The target is the bacterial UPF0223 protein lmo1058.

Target sequence: MEYSYPLNPDWTTEEMTIVVQFLEAIERAYEKGIDTLELKEKYRAFKQVVPAKGEEKRIGIDFEKASGYSAYKVMQLVKNATTSKIKMQP

Starting binder sequence: SREILEIAKDTLRLADEVLEIAEAAGDGSKDAKELIKSAENAQAAALNAFKDPKSLEAKENLKLQVKNFIKGLSKRPKFDSYREEVEKTFQ

In silico complex, binder last:
Amino acid sequence: MEYSYPLNPDWTTEEMTIVVQFLEAIERAYEKGIDTLELKEKYRAFKQVVPAKGEEKRIGIDFEKASGYSAYKVMQLVKNATTSKIKMQP
Amino acid sequence: SREILEIAKDTLRLADEVLEIAEAAGDGSKDAKELIKSAENAQAAALNAFKDPKSLEAKENLKLQVKNFIKGLSKRPKFDSYREEVEKTFQ
Repeated sequence: MEYSYPLNPDWTTEEMTIVVQFLEAIERAYEKGIDTLELKEKYRAFKQVVPAKGEEKRIGIDFEKASGYSAYKVMQLVKNATTSKIKMQP
Repeated sequence: SREILEIAKDTLRLADEVLEIAEAAGDGSKDAKELIKSAENAQAAALNAFKDPKSLEAKENLKLQVKNFIKGLSKRPKFDSYREEVEKTFQ
């Protein structure tokens, strides 16, 4: 399944890499599961690139439209998680 | 028969890891500079595939830049494990 990632053309290569790696981590949370600490670190880096909540929401919505994966739901689970792994339900 | 995005995902991860190691080492040698450049080019190619996964041009450029990345890794024995991983990605 191939879908476009919602990348801002104003970002540098480094910034785009960080955002892609966060969105890939969201995919892994739904597909096979992902280490909780790894996901938290990816999100922290993502927030350095996208500090504004409005832009974060837009990226999450655009990604969910394309992929079916909700970054918002994943991060809500992470915030309450006590487990070492995050695995989402479809 | 791997999908272009699977190749791009592995390439982006491996290039990022190699860049972190090579840049932290601070080795100014010609081979180190060539490896850094090839890893940066592979990273850019992977990002273009994420932007437009159906583009034939993006797919062909990713394959080219992965080959160049493998070549750069081959010149530095301490990166042999990374070279092997990238080769598996490319098949």

All structures and binding changes described here are computed predictions, not laboratory measurements.

## Candidate 1

Problem: In the binder's second helix, F50 rests against target Y5 and V20 and shares a backbone hydrogen bond with Y5. In the following loop, P53 lies against target E2, Y3 and S4. Suppose F50→V and P53→N are introduced. What happens to binding?

Solution: It is predicted to weaken, so the starting design remains the current lead. The candidate has no reliable placement on the target. A shorter side chain and a looser loop may both cost packing, but their effects cannot be separated.

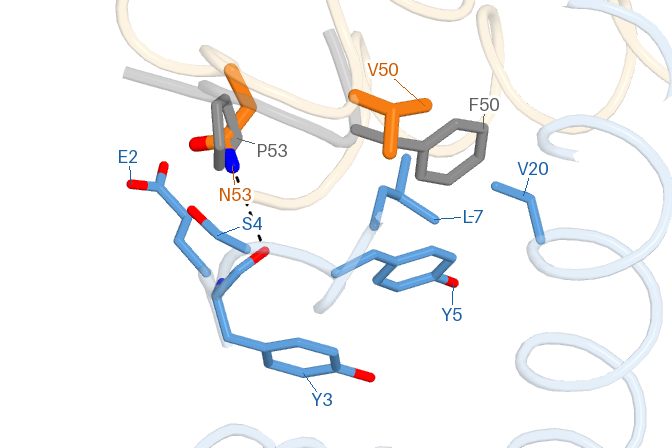
F50→V and P53→N near target E2, Y3, S4, Y5 and V20, with old side chains gray, new ones orange and target residues blue. Only one of the repeated predictions is pictured each time, with dashes for its possible hydrogen bonds; only those that persist from model to model count as bonds in the text.

## Candidate 2

Problem: Binder P53 sits against the target's N-terminal stretch, E2 to S4. Tighter or looser binding after P53→W alone?

Solution: Looser, by prediction, and the mutation is dropped. No dependable bound arrangement emerges. Proline's compact, rigid ring may shape this loop in a way that bulky tryptophan cannot.

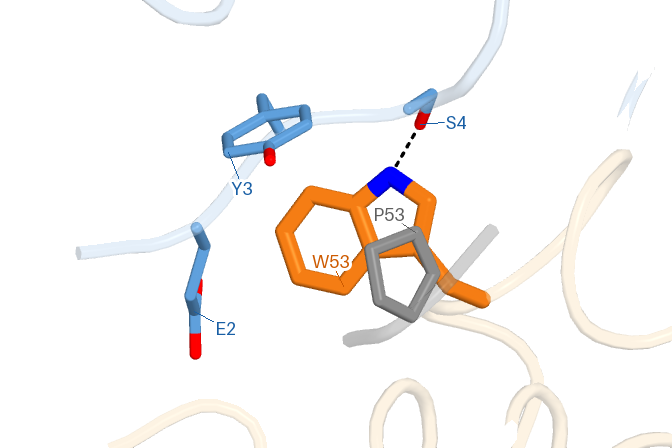
P53→W beside target E2, Y3 and S4.

## Candidate 3

Problem: I4, in the binder's first helix, only grazes target E2. How does I4→H change affinity for the target?

Solution: It lowers the predicted affinity, so I4 stays. The binder's position becomes uncertain, and the faint original contact does not explain why.

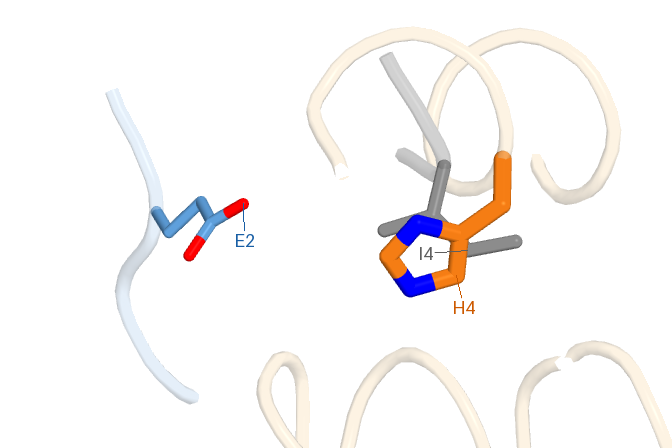
I4→H beside target E2.

## Candidate 4

Problem: Binder F50 presses its aromatic ring against target Y5 and V20. Suppose F50→L is introduced. What happens to binding?

Solution: It is expected to improve, and this candidate becomes the current lead. L50 keeps both contacts and the backbone hydrogen bond with Y5. Elsewhere, binder E3 no longer sits near the like charge of target E2, and binder K51 leaves target M16. Leucine may fit this nonpolar patch more comfortably than a rigid ring.

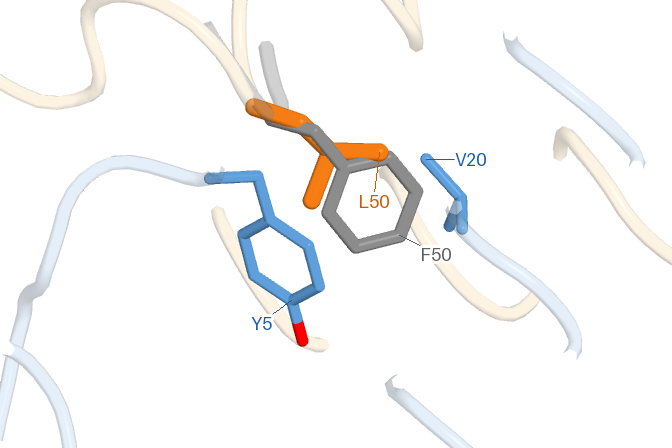
F50→L with target Y5 and V20.

## Candidate 5

Problem: E3, in the binder's opening loop, has no lasting target contact in the current lead. Tighter or looser binding after E3→K?

Solution: Looser in the prediction, so the current lead stands. K3 also finds no consistent partner, while binder R13 gains a salt bridge with target E24. These contacts do not account for the decline.

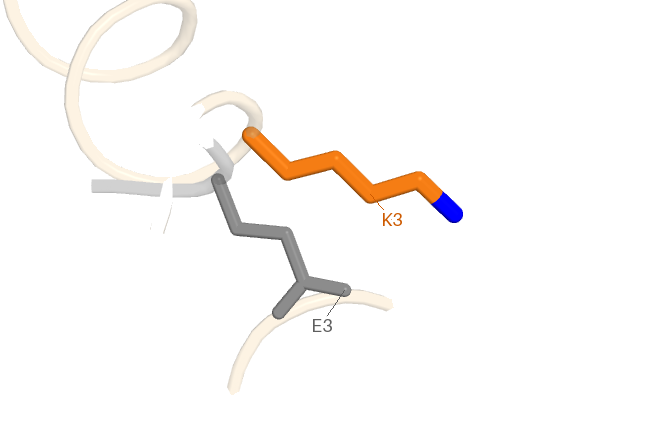
E3→K, with no target residue near enough to show.

## Candidate 6

Problem: D16, in the binder's first helix, brushes target T17 and Q21. How does D16→T change affinity?

Solution: It raises the predicted affinity greatly, and T16 joins L50 in the current lead. Threonine only skims target T17, so new contacts do not explain the gain. One possibility is that removing a negative charge helps beside a target helix bearing the acidic E24 and E27.

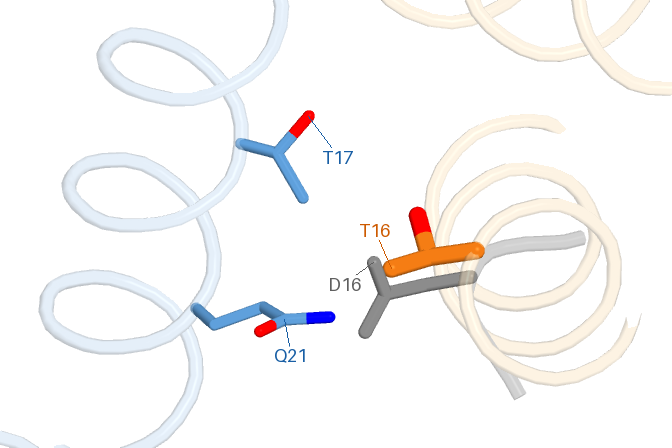
D16→T near target T17 and Q21.

## Candidate 7

Problem: Binder L12, in the first helix, covers target T17 and V20, while Q43, in the second, leans on target T13. Suppose L12→S and Q43→S are introduced. What happens to binding?

Solution: It is predicted to weaken sharply, and neither mutation is kept. S12 scarcely reaches target T17, and S43 only brushes T13 and T17. The small, polar serines probably leave this surface poorly covered, though this pair alone cannot show which matters more.

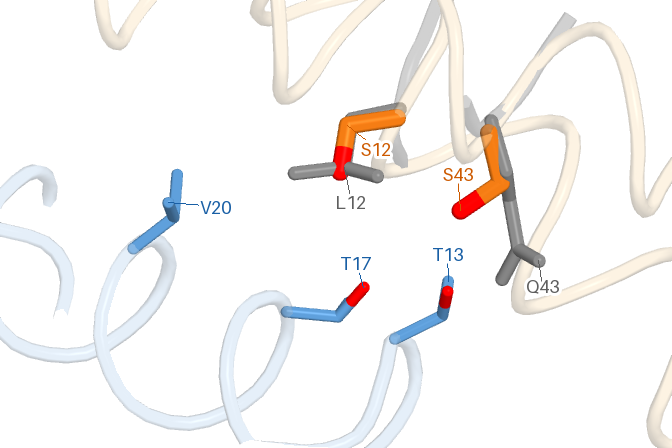
L12→S and Q43→S facing target T13, T17 and V20.

## Candidate 8

Problem: Binder L50 contacts target Y5 and V20. Its neighbor K51 rests on target L7 and makes a backbone hydrogen bond to S4. Tighter or looser binding after L50→M and K51→M?

Solution: Tighter, as modelled, and both enter the current lead. M50 preserves leucine's contacts, while M51 gives up the S4 bond and touches both L7 and M16 of the target. Binder E3 now meets target E2, binder L5 packs against target Y5, and binder K9 hydrogen-bonds to that tyrosine, although binder K59 loses a salt bridge with target E2. Flexible, nonpolar methionines may mold to this hydrophobic surface, but neither can be credited alone.

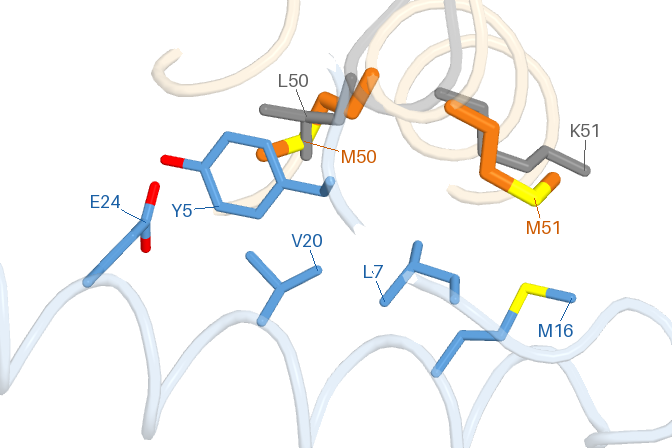
L50→M and K51→M with target Y5, L7, M16 and V20.

## Candidate 9

Problem: In the binder's second helix, L47 lies on target T13 and M16, and M51 on target L7 and M16. How do L47→R and M51→K change affinity?

Solution: They lower the computed affinity steeply, leaving the current lead unchanged. No trustworthy complex is obtained. Two positive charges probably suit the nonpolar surface around target M16 poorly. Earlier leads accommodate K51, which casts suspicion on R47 without isolating it.

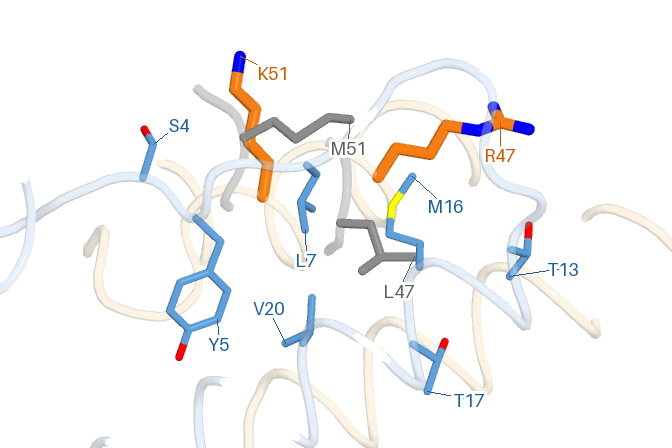
L47→R and M51→K near target L7, T13 and M16.

## Candidate 10

Problem: Binder I4 now makes a backbone hydrogen bond to target E2, and binder Q43 rests on target T13. Suppose I4→H and Q43→S are introduced. What happens to binding?

Solution: Little change is predicted, and the current lead is retained. H4 keeps the backbone bond, while S43 makes only glancing contact with T13. Unless the mutations offset each other, the cost of H4 depends on the surrounding sequence, and L12→S is the likelier source of the loss in candidate 7.

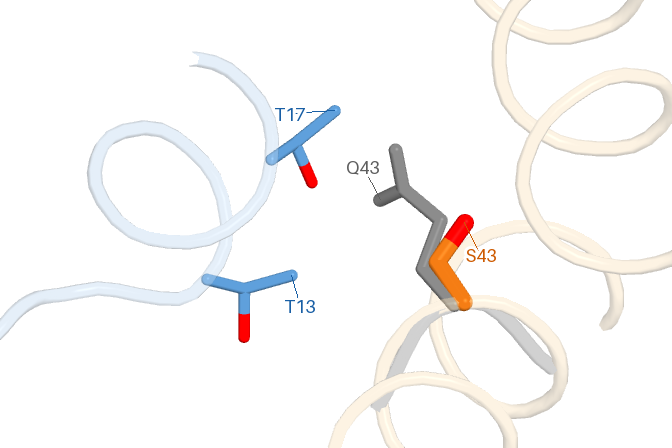
Q43→S near target T13 and T17.

## Candidate 11

Problem: L5, in the binder's first helix, nestles against target E2 and Y5. Tighter or looser binding after L5→R?

Solution: Much looser, by prediction, so L5 stays. R5 lies against target Y3 and Y5, hydrogen-bonds to Y3 and forms a salt bridge with E27, but binder K9 loses its hydrogen bond to target Y5. The new polar contacts may not repay the cost of drawing a charge out of water and disturbing K9.

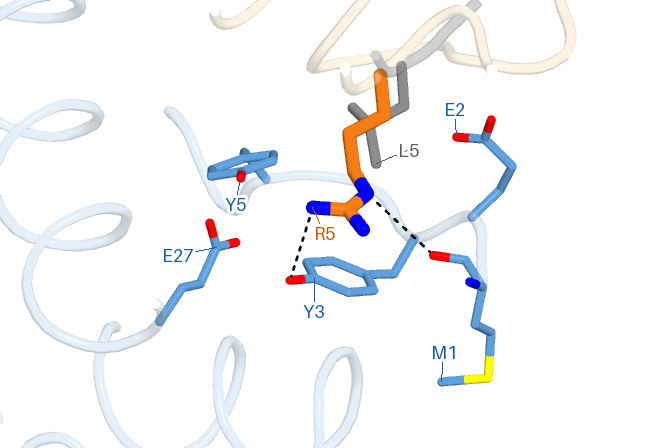
L5→R among target E2, Y3, Y5 and E27.

## Candidate 12

Problem: Binder L5 touches target E2 and Y5, and binder M51 spans target L7 and M16. How do L5→K and M51→I change affinity?

Solution: They reduce the predicted affinity substantially and are discarded. K5 retains only target Y5, while I51 touches L7 and makes a backbone hydrogen bond to S4 but misses M16. Binder M50 loses its backbone bond with target Y5, and binder E3 and P53 lose their packing against target E2 and S4, respectively. Either mutation could be unsettling the fit along the target's N-terminal stretch.

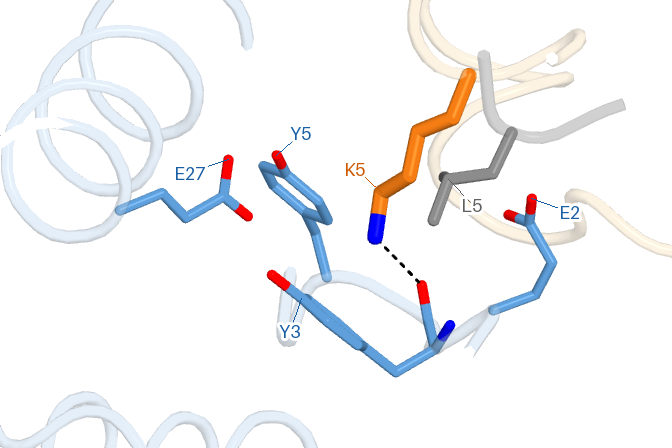
L5→K near target E2, Y3, Y5 and E27.

## Candidate 13

Problem: Binder T16 lightly contacts target T17 and Q21, while binder L47 sits on target T13 and M16. Suppose T16→Q and L47→E are introduced. What happens to binding?

Solution: It is expected to weaken greatly, so the current lead holds. The binder cannot be placed with any certainty. A carboxylate against nonpolar target M16 is a plausible cause, although Q16 may contribute.

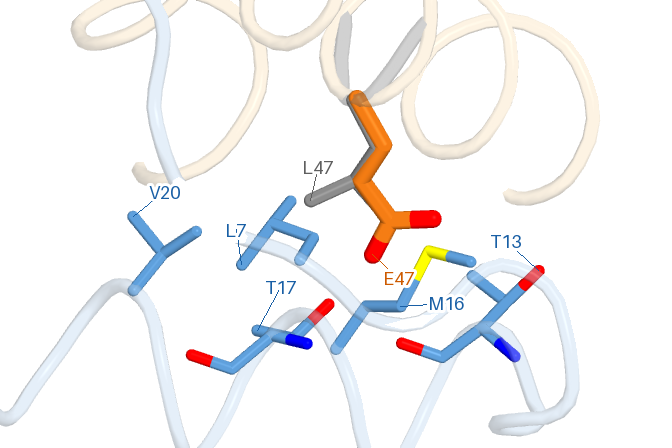
L47→E near target T13, M16 and T17, with the candidate overlaid on the current lead's pose.

## Candidate 14

Problem: Binder M50 fits against target Y5 and V20, and its backbone hydrogen-bonds with that of Y5. Tighter or looser binding after M50→I?

Solution: Far looser, as computed, and M50 is kept. I50 makes the same contacts, but binder L5 no longer packs against target Y5. Isoleucine branches right beside the backbone, as does the valine of candidate 1, and that shape may fit poorly here despite being hydrophobic.

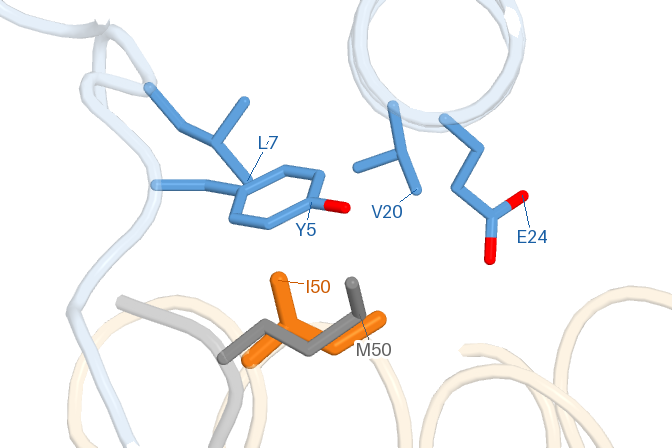
M50→I with target Y5, L7 and V20.

## Candidate 15

Problem: Binder M50 offers a flexible, nonpolar side chain to target Y5 and V20. How does M50→H change affinity?

Solution: It lowers the modelled affinity by a wide margin, and the mutation is set aside. H50 keeps methionine's contacts and adds a hydrogen bond to target E24, while the bond from binder K9 to target Y5 disappears. A polar ring probably matches this patch poorly, even with a hydrogen-bond partner.

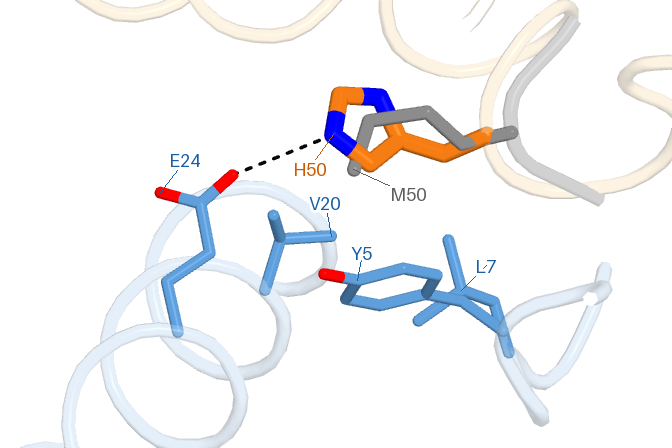
M50→H with target Y5, V20 and E24.

## Candidate 16

Problem: Binder L47 covers target T13 and M16, and binder P53 rests against target S4. Suppose L47→N and P53→Q are introduced. What happens to binding?

Solution: It is predicted to become much weaker, so neither is carried forward. The candidate finds no well-defined position on the target. Lost hydrophobic cover at position 47 and lost loop rigidity at position 53 are both reasonable explanations.

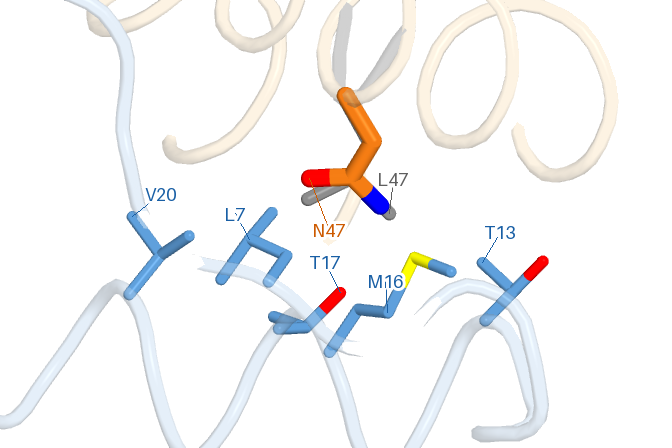
L47→N near target T13, M16 and T17.

## Candidate 17

Problem: Binder L47 sets a medium-sized aliphatic side chain against target T13 and M16. Tighter or looser binding after L47→Y?

Solution: Much looser, according to the prediction, and L47 remains. Y47 contacts target T13, M16 and T17, hydrogen-bonding to the backbones of both threonines and to the side chain of T17. However, binder M51 loses target M16. The larger ring may crowd the site and spoil neighboring packing.

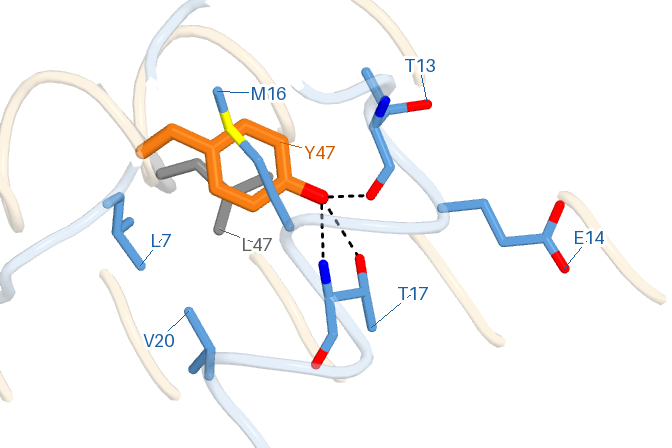
L47→Y against target T13, M16 and T17.

## Candidate 18

Problem: Binder E3 lies against target E2, bringing two negative charges close, and binder Q43 contacts target T13. How do E3→K and Q43→M change affinity?

Solution: They raise the predicted affinity, and both join the current lead. K3 still meets target E2, M43 still meets T13, and binder L5 gains a backbone hydrogen bond to E2. Lysine may relieve a repulsion that is absent from the lead used for candidate 5, and methionine may better cover the methyl group of T13. Their shares of the gain are unresolved.

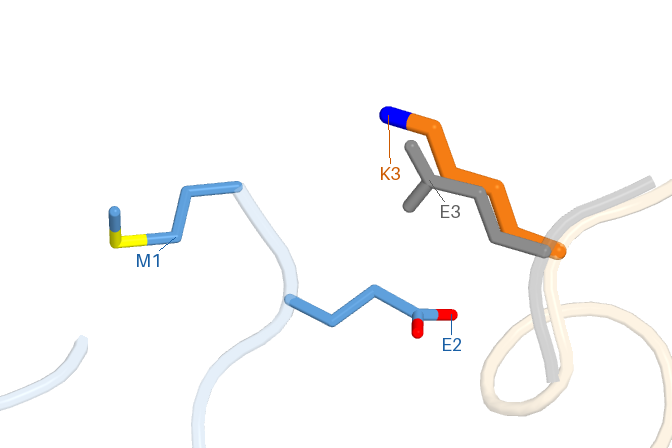
E3→K beside target M1 and E2.

## What the predictions favor

Candidate 18 is the best design overall, with far better predicted binding than the start. It carries E3→K, D16→T, Q43→M, F50→M and K51→M.

Final binder sequence: SRKILEIAKDTLRLATEVLEIAEAAGDGSKDAKELIKSAENAMAAALNAMMDPKSLEAKENLKLQVKNFIKGLSKRPKFDSYREEVEKTFQ

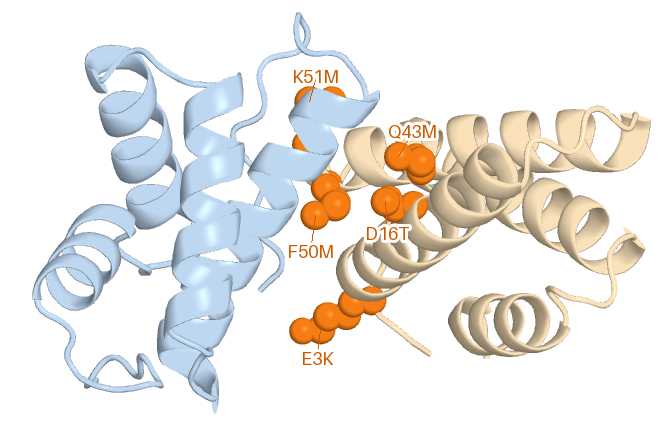
The final complex, with the target pale blue, the binder pale orange and side chains that differ from the start as orange spheres.

The predictions favor a largely nonpolar binder face. Binder L5 and M50 meet target Y5, L12 covers target T17 and V20, and M43, L47 and M51 together cover target T13, M16 and L7. Position 50 does well with leucine or, alongside M51, methionine, and position 47 does best with leucine among the residues tried.

Around this core, the favored design holds target E2 and Y5 through backbone hydrogen bonds from binder positions 4, 5 and 50, with P53 resting against target E2 and S4. Binder K9, never varied, hydrogen-bonds to target Y5 and pairs with E27. Neutral threonine is strongly preferred to aspartate at binder position 16, while K3 appears in an improved candidate only together with M43.

The predictions argue against positive charge at binder position 5, probably serine at 12, charged, polar or aromatic residues at 47, histidine or beta-branched residues at 50, and replacing P53. Extra hydrogen bonds or salt bridges do not rescue modelled binding when they come at the expense of a well-fitting nonpolar side chain.